# Shaping a nanobody interface against a BrnT family toxin

Target, a BrnT family toxin from Pseudomonadota: MKITFDPHKNARNRQKQGIDLAEIEAVFYDPYAITIEDLDHDEERFVTIGQDHLGRVVIVAYHYRGNHELRVISARTAQRHERQHDEQEAHHARTR

Starting nanobody: EVQLVESGGGLVQAGGSLRLSCVASGITIDSRMLAWYRQPPGNERDWVATIIARSLFLADSVKGRFTVSRDNAKNTLYLQMNSLEPEDTATYYCWDLQGQIWGQGTLVTVSS

In silico complex, binder last:
């Protein structure tokens, strides 16, 4: 997997959200992560909701460039209502 | 454990069609980022297609000829290959991006 981002957007994301876009790769490897299309934009954009390396539930917005390349736009921690689906999947995994 | 098993490969004449299957176990393929790759004889593995949610991304060389679909009830990913050409001869692999898991591959041979 190849993850790229705009360094200026990363600086803003670190300042506003406390998340470094260079450090969210684990979100894409979370086996319980959920990926949806973000249809509110003129270009194809995806949102993945999953746990980062610190165990935070994070929402990552990105473009897919083909051949494992992801262009990350922003990342933020999930709000309460956004975490409910991810926590339900994590609960099912723990009961195995 | 997580496993991906490809099947449906074989010998087909140019212009023909073939559907490959990738059956997953240990994961649910619903809403995952899944891909097809192929390795022609003596060459490196090339990207063919990726499905993310309901969006399909295709390599230029297969646009208009190949498509991908999921059957969530069977936990199976499909690669439908139409208008096959000899250059499509390769071992085809299913790949789960999130789990970083490859299948074993299925050989497709397209004869002229």
């Amino acid at each position: 997997m190849k993850i790229t981002f705009d360094p200026h957007k990363n600086a803003r994301n670190r300042q506003k959200q406390g998340i470094d876009l260079a450090e969210i790769e684990a979100v894409f490897y979370d086996p319980y992560a959920i990926t949806i299309e973000d249809l509110d934009h003129d270009e194809e954009r995806f949102v993945t909701i999953g746990q980062d390396h610190l165990g935070r539930v994070v929402i990552v917005a990105y473009h897919y460039r083909g051949n494992h390349e992801l262009r990350v736009i922003s990342a933020r921690t999930a709000q309460r209502h956004e975490r409910q689906h991810d926590e339900q999947e994590a609960h099912h995994a723990r009961t195995r | 454990e997580v496993q991906l098993v490809e099947s449906g490969g074989g010998l087909v004449q140019a212009g023909g069609s073939l559907r490959l299957s990738c059956v997953a176990s240990g994961i649910t393929i619903d809403s995952r980022m899944l891909a097809w790759y192929r390795q022609p004889p003596g060459n490196e593995r090339d990207w063919v297609a990726t499905i993310i949610a309901r969006s399909l991304f295709l390599a230029d060389s297969v646009k208009g000829r190949f498509t991908v679909s999921r059957d969530n009830a069977k936990n199976t990913l499909y690669l439908q290959m139409n208008s096959l050409e000899p250059e499509d001869t390769a071992t085809y692999y299913c790949w789960d991006l999130q789990g970083q898991i490859w299948g074993q591959g299925t050989l497709v041979t397209v004869s002229s």

The site spans a helical patch of the target (F28, Y29), the loop after it (D30 to A33), strands carrying T35, E37, F46 and Y64, and nearby M1 and H68. The nanobody meets it with all three CDR loops and some framework. Numbering is sequential along each chain and follows no antibody scheme.

All structures and binding effects here are computed estimates, untested by experiment. Each trial edits the nanobody and is compared with the best design so far, called the incumbent.

## CDR2 and CDR3 along the strands and helix

Trial 1 is R54S/Q98H. In CDR2, R54 only grazes target E37, while in CDR3, Q98 hydrogen-bonds to the backbone of target D30. The variant scores above the starting design and becomes the incumbent.

H98 lies against target F28 and A33 and hydrogen-bonds to target T35 and the F28 backbone. S54 hydrogen-bonds to target E37, as binder S55 loses such a bond. Binder S31 now touches target I34 and pairs backbones with target T35, and binder R32 reaches the target A33 backbone. A ring that can both pack and hydrogen-bond plausibly suits this mixed surface, but neither edit is tested alone.

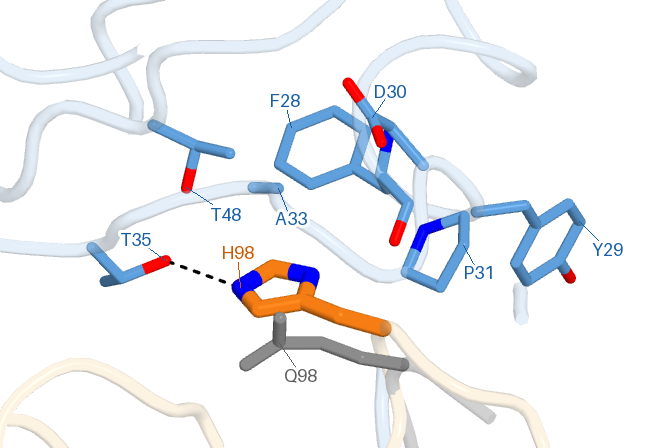
Q98H near target F28, D30, A33 and T35, with the old side chain gray, the new one orange and target residues blue. Only one of the repeated predictions is pictured each time, with dashes for its possible hydrogen bonds; the description keeps to bonds found in a majority of the models.

Trial 2, I52Y/F57H, changes two CDR2 residues that both rest on target F46 and Y64. The result is a large predicted loss, with no reliable model of the complex. Tyrosine may crowd the space that isoleucine fills, and histidine offers less nonpolar surface than phenylalanine. Either could disturb the aromatic patch.

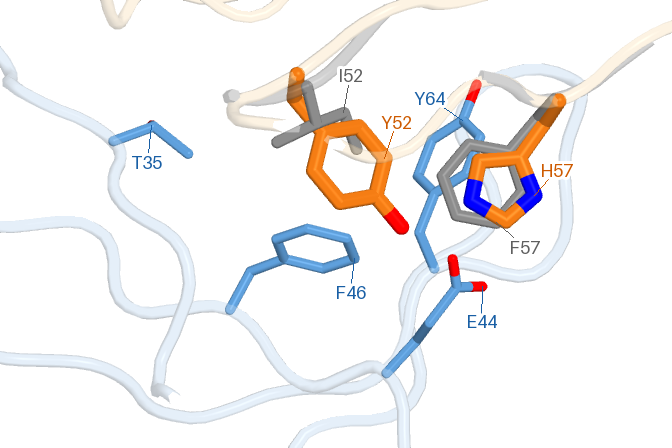
I52Y/F57H placed on the incumbent's pose, near target F46 and Y64.

Trial 3 is I52M/Q100L. I52 sits against target F46 and Y64, and Q100 of CDR3 against target Y29. The pair scores far below the incumbent, and its placement is uncertain. Methionine is hydrophobic but lacks isoleucine's compact, branched shape, while leucine removes a polar amide. Either difference may matter.

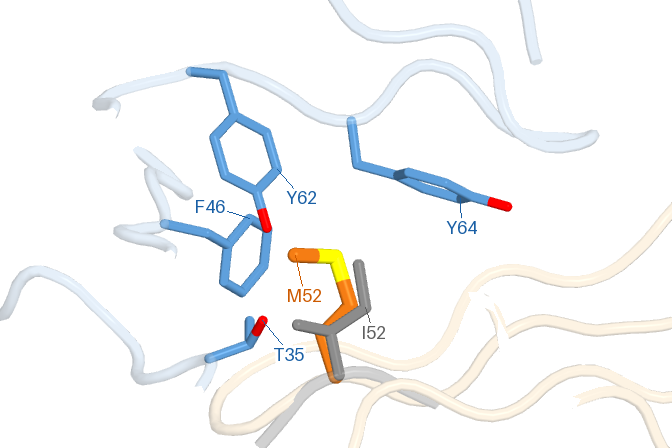
I52M placed on the incumbent's pose, among target T35, F46, Y62 and Y64.

Trial 4, A53R/F57R, puts arginine at two CDR2 positions. A53 touches target E37, and F57 covers target F46 and Y64. Binding is predicted to be much weaker, and no dependable pose emerges. Although nearby target E37 and E44 are acidic, any charge attraction seems insufficient to offset the added bulk at 53 or the missing ring at 57.

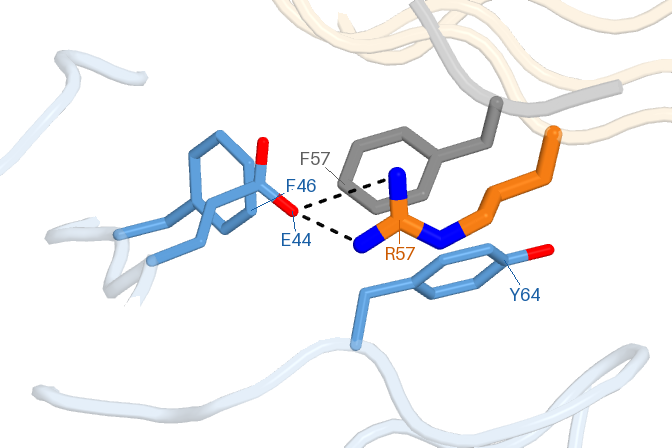
F57R beside target E44, F46 and Y64.

## CDR2 and CDR1 around target Y64 and T35

Trial 5 makes the single CDR2 edit T50W. The threonine contacts target Y64 and hydrogen-bonds to it. This edit is predicted to boost binding greatly, and it is carried forward.

W50 still touches target Y64, extends to target M1 and hydrogen-bonds to target H68. The broad indole probably fills space that threonine leaves open, while its NH supplies a polar contact. Its neighbors adjust: binder M33 moves from target Y64 to F28 and L70, and framework W47 settles against target H68. Binder Y37 loses its bond to target N67, and binder S31 its contact with target I34.

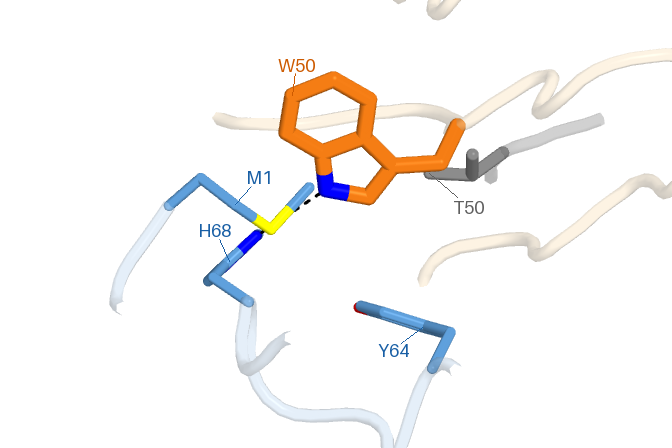
T50W among target M1, Y64 and H68.

Trial 6 edits CDR1 with T28L/S31D. Binder T28 hydrogen-bonds to target E89, and S31 pairs its backbone with that of target T35. The variant is far inferior by the score and cannot be placed with confidence. Leucine cannot make threonine's side-chain bond. Aspartate keeps the backbone groups, but its charge may be poorly accommodated so close to the target strand.

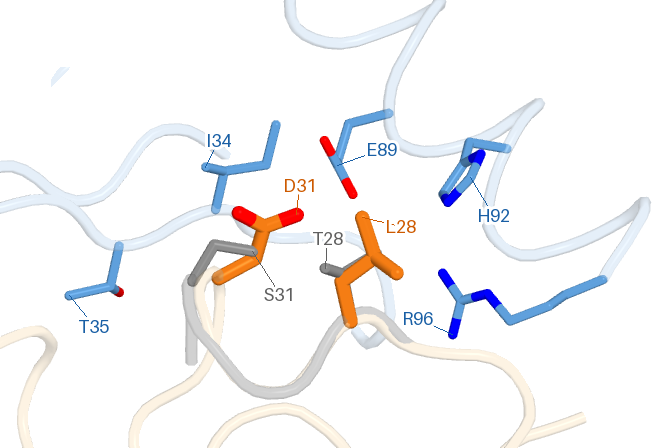
S31D/T28L placed on the incumbent's pose, near target I34, T35 and E89.

Trial 7 is F57L alone, at the CDR2 ring that meets target F46 and Y64. A large predicted loss follows, and the binding mode is left undefined. Leucine is also nonpolar, so hydrophobicity alone appears insufficient. The size and flat face of phenylalanine probably matter, which would also fit the trials containing histidine and arginine here.

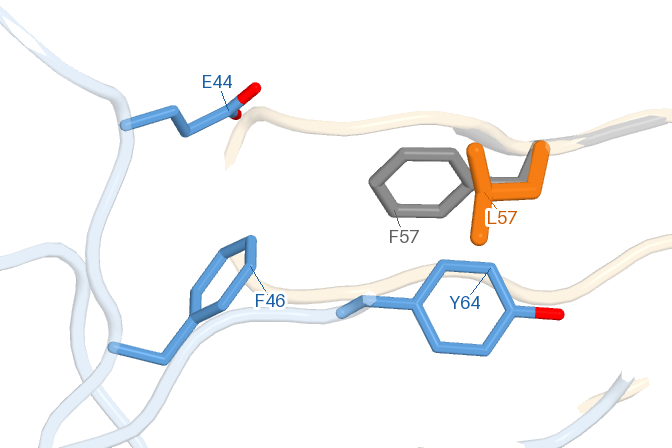
F57L placed on the incumbent's pose, near target E44, F46 and Y64.

Trial 8 is M33I/S54R, the second edit restoring the original arginine. M33 of CDR1 touches target F28, T35 and L70, and S54 hydrogen-bonds to target E37. The variant is superior by the score and takes over as the incumbent.

I33 keeps target F28 and T35 but no longer reaches L70, and R54 again only brushes target E37. These reduced contacts do not explain the gain. Isoleucine's lower flexibility may help, but the two edits cannot be separated.

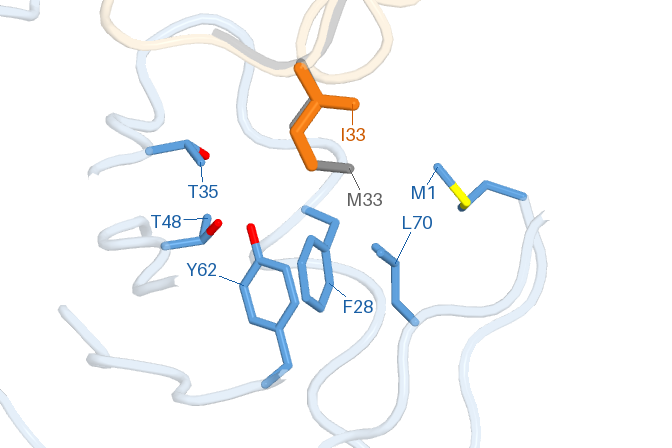
M33I with target F28, T35 and L70 nearby.

## CDR1 and CDR2 at the target's loops and strand edge

Trial 9 is R32V/W50N. R32 of CDR1 hydrogen-bonds to the backbone of target P31 and A33, while W50 spans target M1 and Y64 and bonds to H68. The design scores far below the incumbent, without a trustworthy pose. Valine has no side-chain donors, and asparagine covers much less surface than tryptophan, so both contacts may suffer.

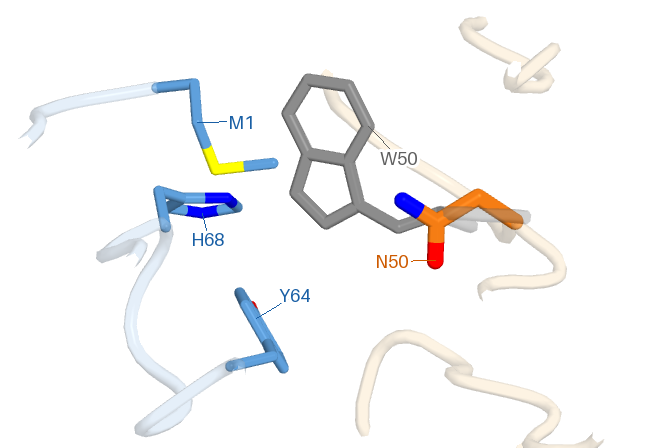
W50N placed on the incumbent's pose, near target M1, Y64 and H68.

Trial 10, R54H, changes only the CDR2 residue that skims target E37. It is predicted to diminish binding sharply, and the complex is no longer reliably modeled. So faint a contact does not account for this. Serine has appeared here in an incumbent, so a positive charge is not always needed; the histidine ring may instead disturb the loop's shape.

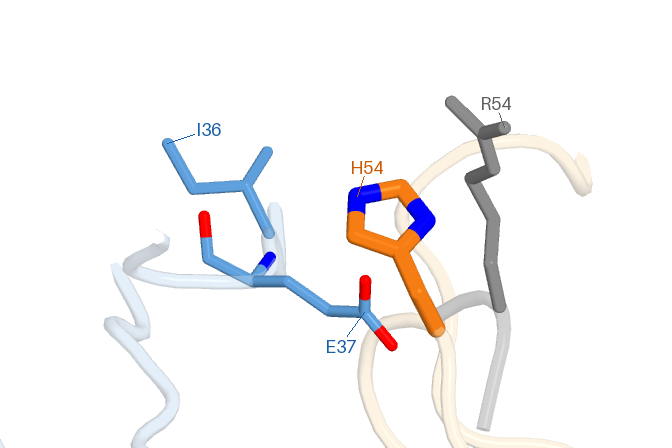
R54H placed on the incumbent's pose, beside target I36 and E37.

Trial 11 is W50H, replacing the indole that contacts target M1 and Y64 and hydrogen-bonds to H68. The variant is predicted to bind more weakly than the incumbent. H50 packs against target M1 and H68 and hydrogen-bonds to Y64, but no longer packs against that tyrosine. The smaller ring seems to do only part of the job. Like threonine, it bonds to target Y64 yet scores below tryptophan, suggesting that coverage matters more than that bond.

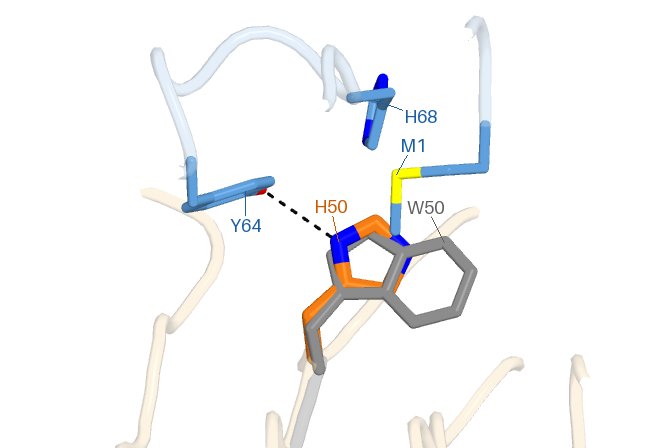
W50H among target M1, Y64 and H68.

Trial 12 is T28N/S31E in CDR1. In this incumbent, binder T28 has no persistent target contact, while S31 retains its backbone pairing with target T35. The predicted loss is large, and no convincing pose is found. As in trial 6, an acid replaces the small serine and may disrupt the pairing. Both trials also alter binder position 28, however, so the cause remains open.

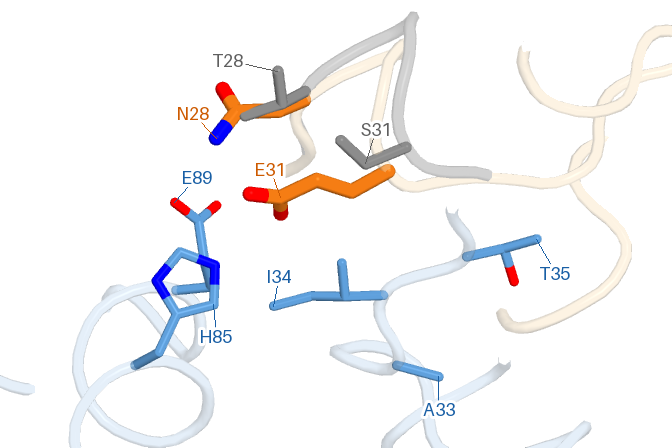
S31E/T28N placed on the incumbent's pose, near target A33, I34, T35 and E89.

## CDR3 at the helix, with CDR1 and CDR2 alongside

Trial 13 is R54Q/H98R. R54 has its marginal contact with target E37. H98 nestles against target F28 and A33, bonding to T35 and the F28 backbone. The variant is much inferior by the score, and its orientation is unresolved. Arginine can donate hydrogen bonds but may be too long for histidine's niche. The edit at 54 could also contribute.

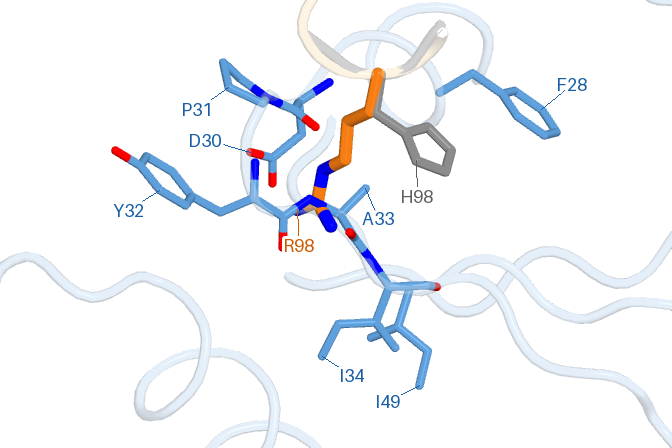
H98R placed on the incumbent's pose, near target F28, D30, P31 and A33.

Trial 14, R32H/H98N, alters neighboring contacts: R32 bonds to the backbone of target P31 and A33, and H98 engages target F28, A33 and T35. The pair is predicted to bind far more weakly and yields no secure placement. Histidine may fall short of the backbone that arginine reaches, while asparagine mimics some of histidine's polar groups without its ring surface.

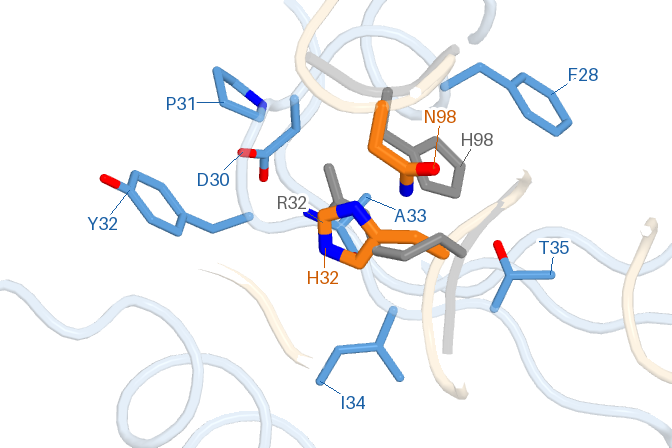
H98N/R32H placed on the incumbent's pose, near target F28, P31, A33 and T35.

Trial 15 is Q100V, at the CDR3 residue lying against target Y29. It scores far below the incumbent. V100 still touches that tyrosine, so the contacts leave the drop unexplained. Glutamine hydrogen-bonds to target Y29 in the starting design, and the trial containing leucine here also scores poorly, so a polar amide may suit this position better than a hydrocarbon.

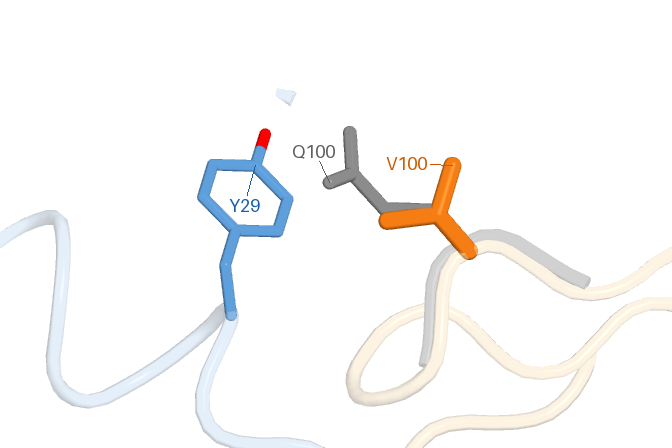
Q100V beside target Y29.

Trial 16 combines R54S/H98N. R54 lies at the fringe of target E37, and H98 contacts target F28, A33 and T35. The outcome is a large predicted loss with no credible pose. Serine at 54 is compatible with H98 in earlier incumbents, which casts suspicion on the loss of the ring at 98. Those designs carry M33 rather than I33, so the inference is tentative.

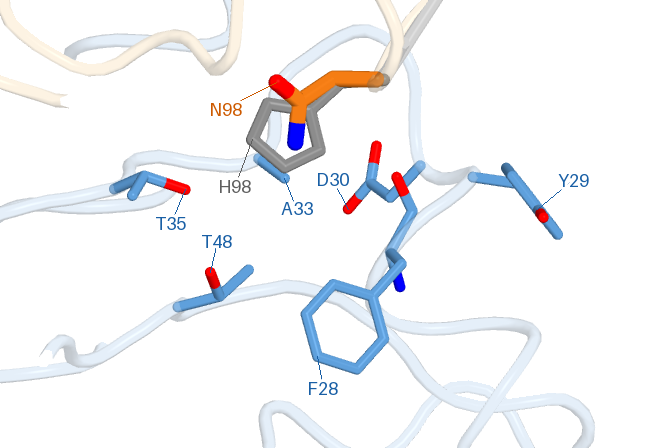
H98N placed on the incumbent's pose, near target F28, A33 and T35.

Trial 17 is R54N/S55Y in CDR2. R54 makes little contact with target E37, but S55 bonds to it through both backbone and side chain, also bonds to target E44, and touches target F46. The edits are predicted to diminish binding greatly, leaving the pose in doubt. Tyrosine keeps a hydroxyl but holds it much farther from the backbone, probably beyond this compact network. The asparagine may share responsibility.

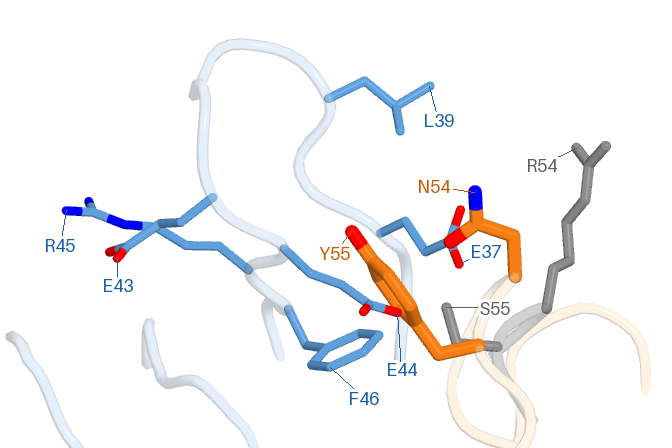
S55Y/R54N placed on the incumbent's pose, near target E37, E44 and F46.

## The interface as a whole

The best design overall comes from trial 8. It carries M33I/T50W/Q98H, with position 54 back at arginine. It scores far above the starting nanobody, and its interface is modeled with confidence.

Final nanobody: EVQLVESGGGLVQAGGSLRLSCVASGITIDSRILAWYRQPPGNERDWVAWIIARSLFLADSVKGRFTVSRDNAKNTLYLQMNSLEPEDTATYYCWDLHGQIWGQGTLVTVSS

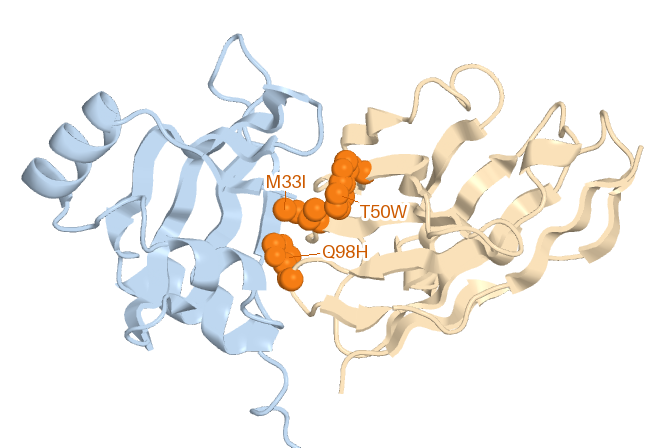
The final complex, with the target pale blue, the binder pale orange and side chains that differ from the start shown as orange spheres.

The predictions favor broad aromatic coverage around target M1, Y64 and H68, supplied by binder W50 with W47 alongside. At target F46 and Y64, they favor phenylalanine at binder 57 beside a compact isoleucine at 52. Single edits support the choices at 50 and 57 most directly.

Around the target's helical patch, the favored binder has nonpolar I33 against target F28 and L97 against target F28 and Y29, a ring that also hydrogen-bonds at 98, and glutamine at 100. Along the target's loop and strands, it keeps a long donor at 32, small residues at 31 and 53, and serine at 55 facing target E37 and E44. Support for most of these comes from paired edits or modeled contacts alone.

The predictions argue against smaller side chains at binder 50 or 57, histidine at 54 and valine at 100. Less certainly, they disfavor acids at 31, bulk at 53 or 55, and replacing R32, I52 or H98. This target appears to reward a close match of shape and polar groups, and even a residue with little direct contact can matter to predicted binding.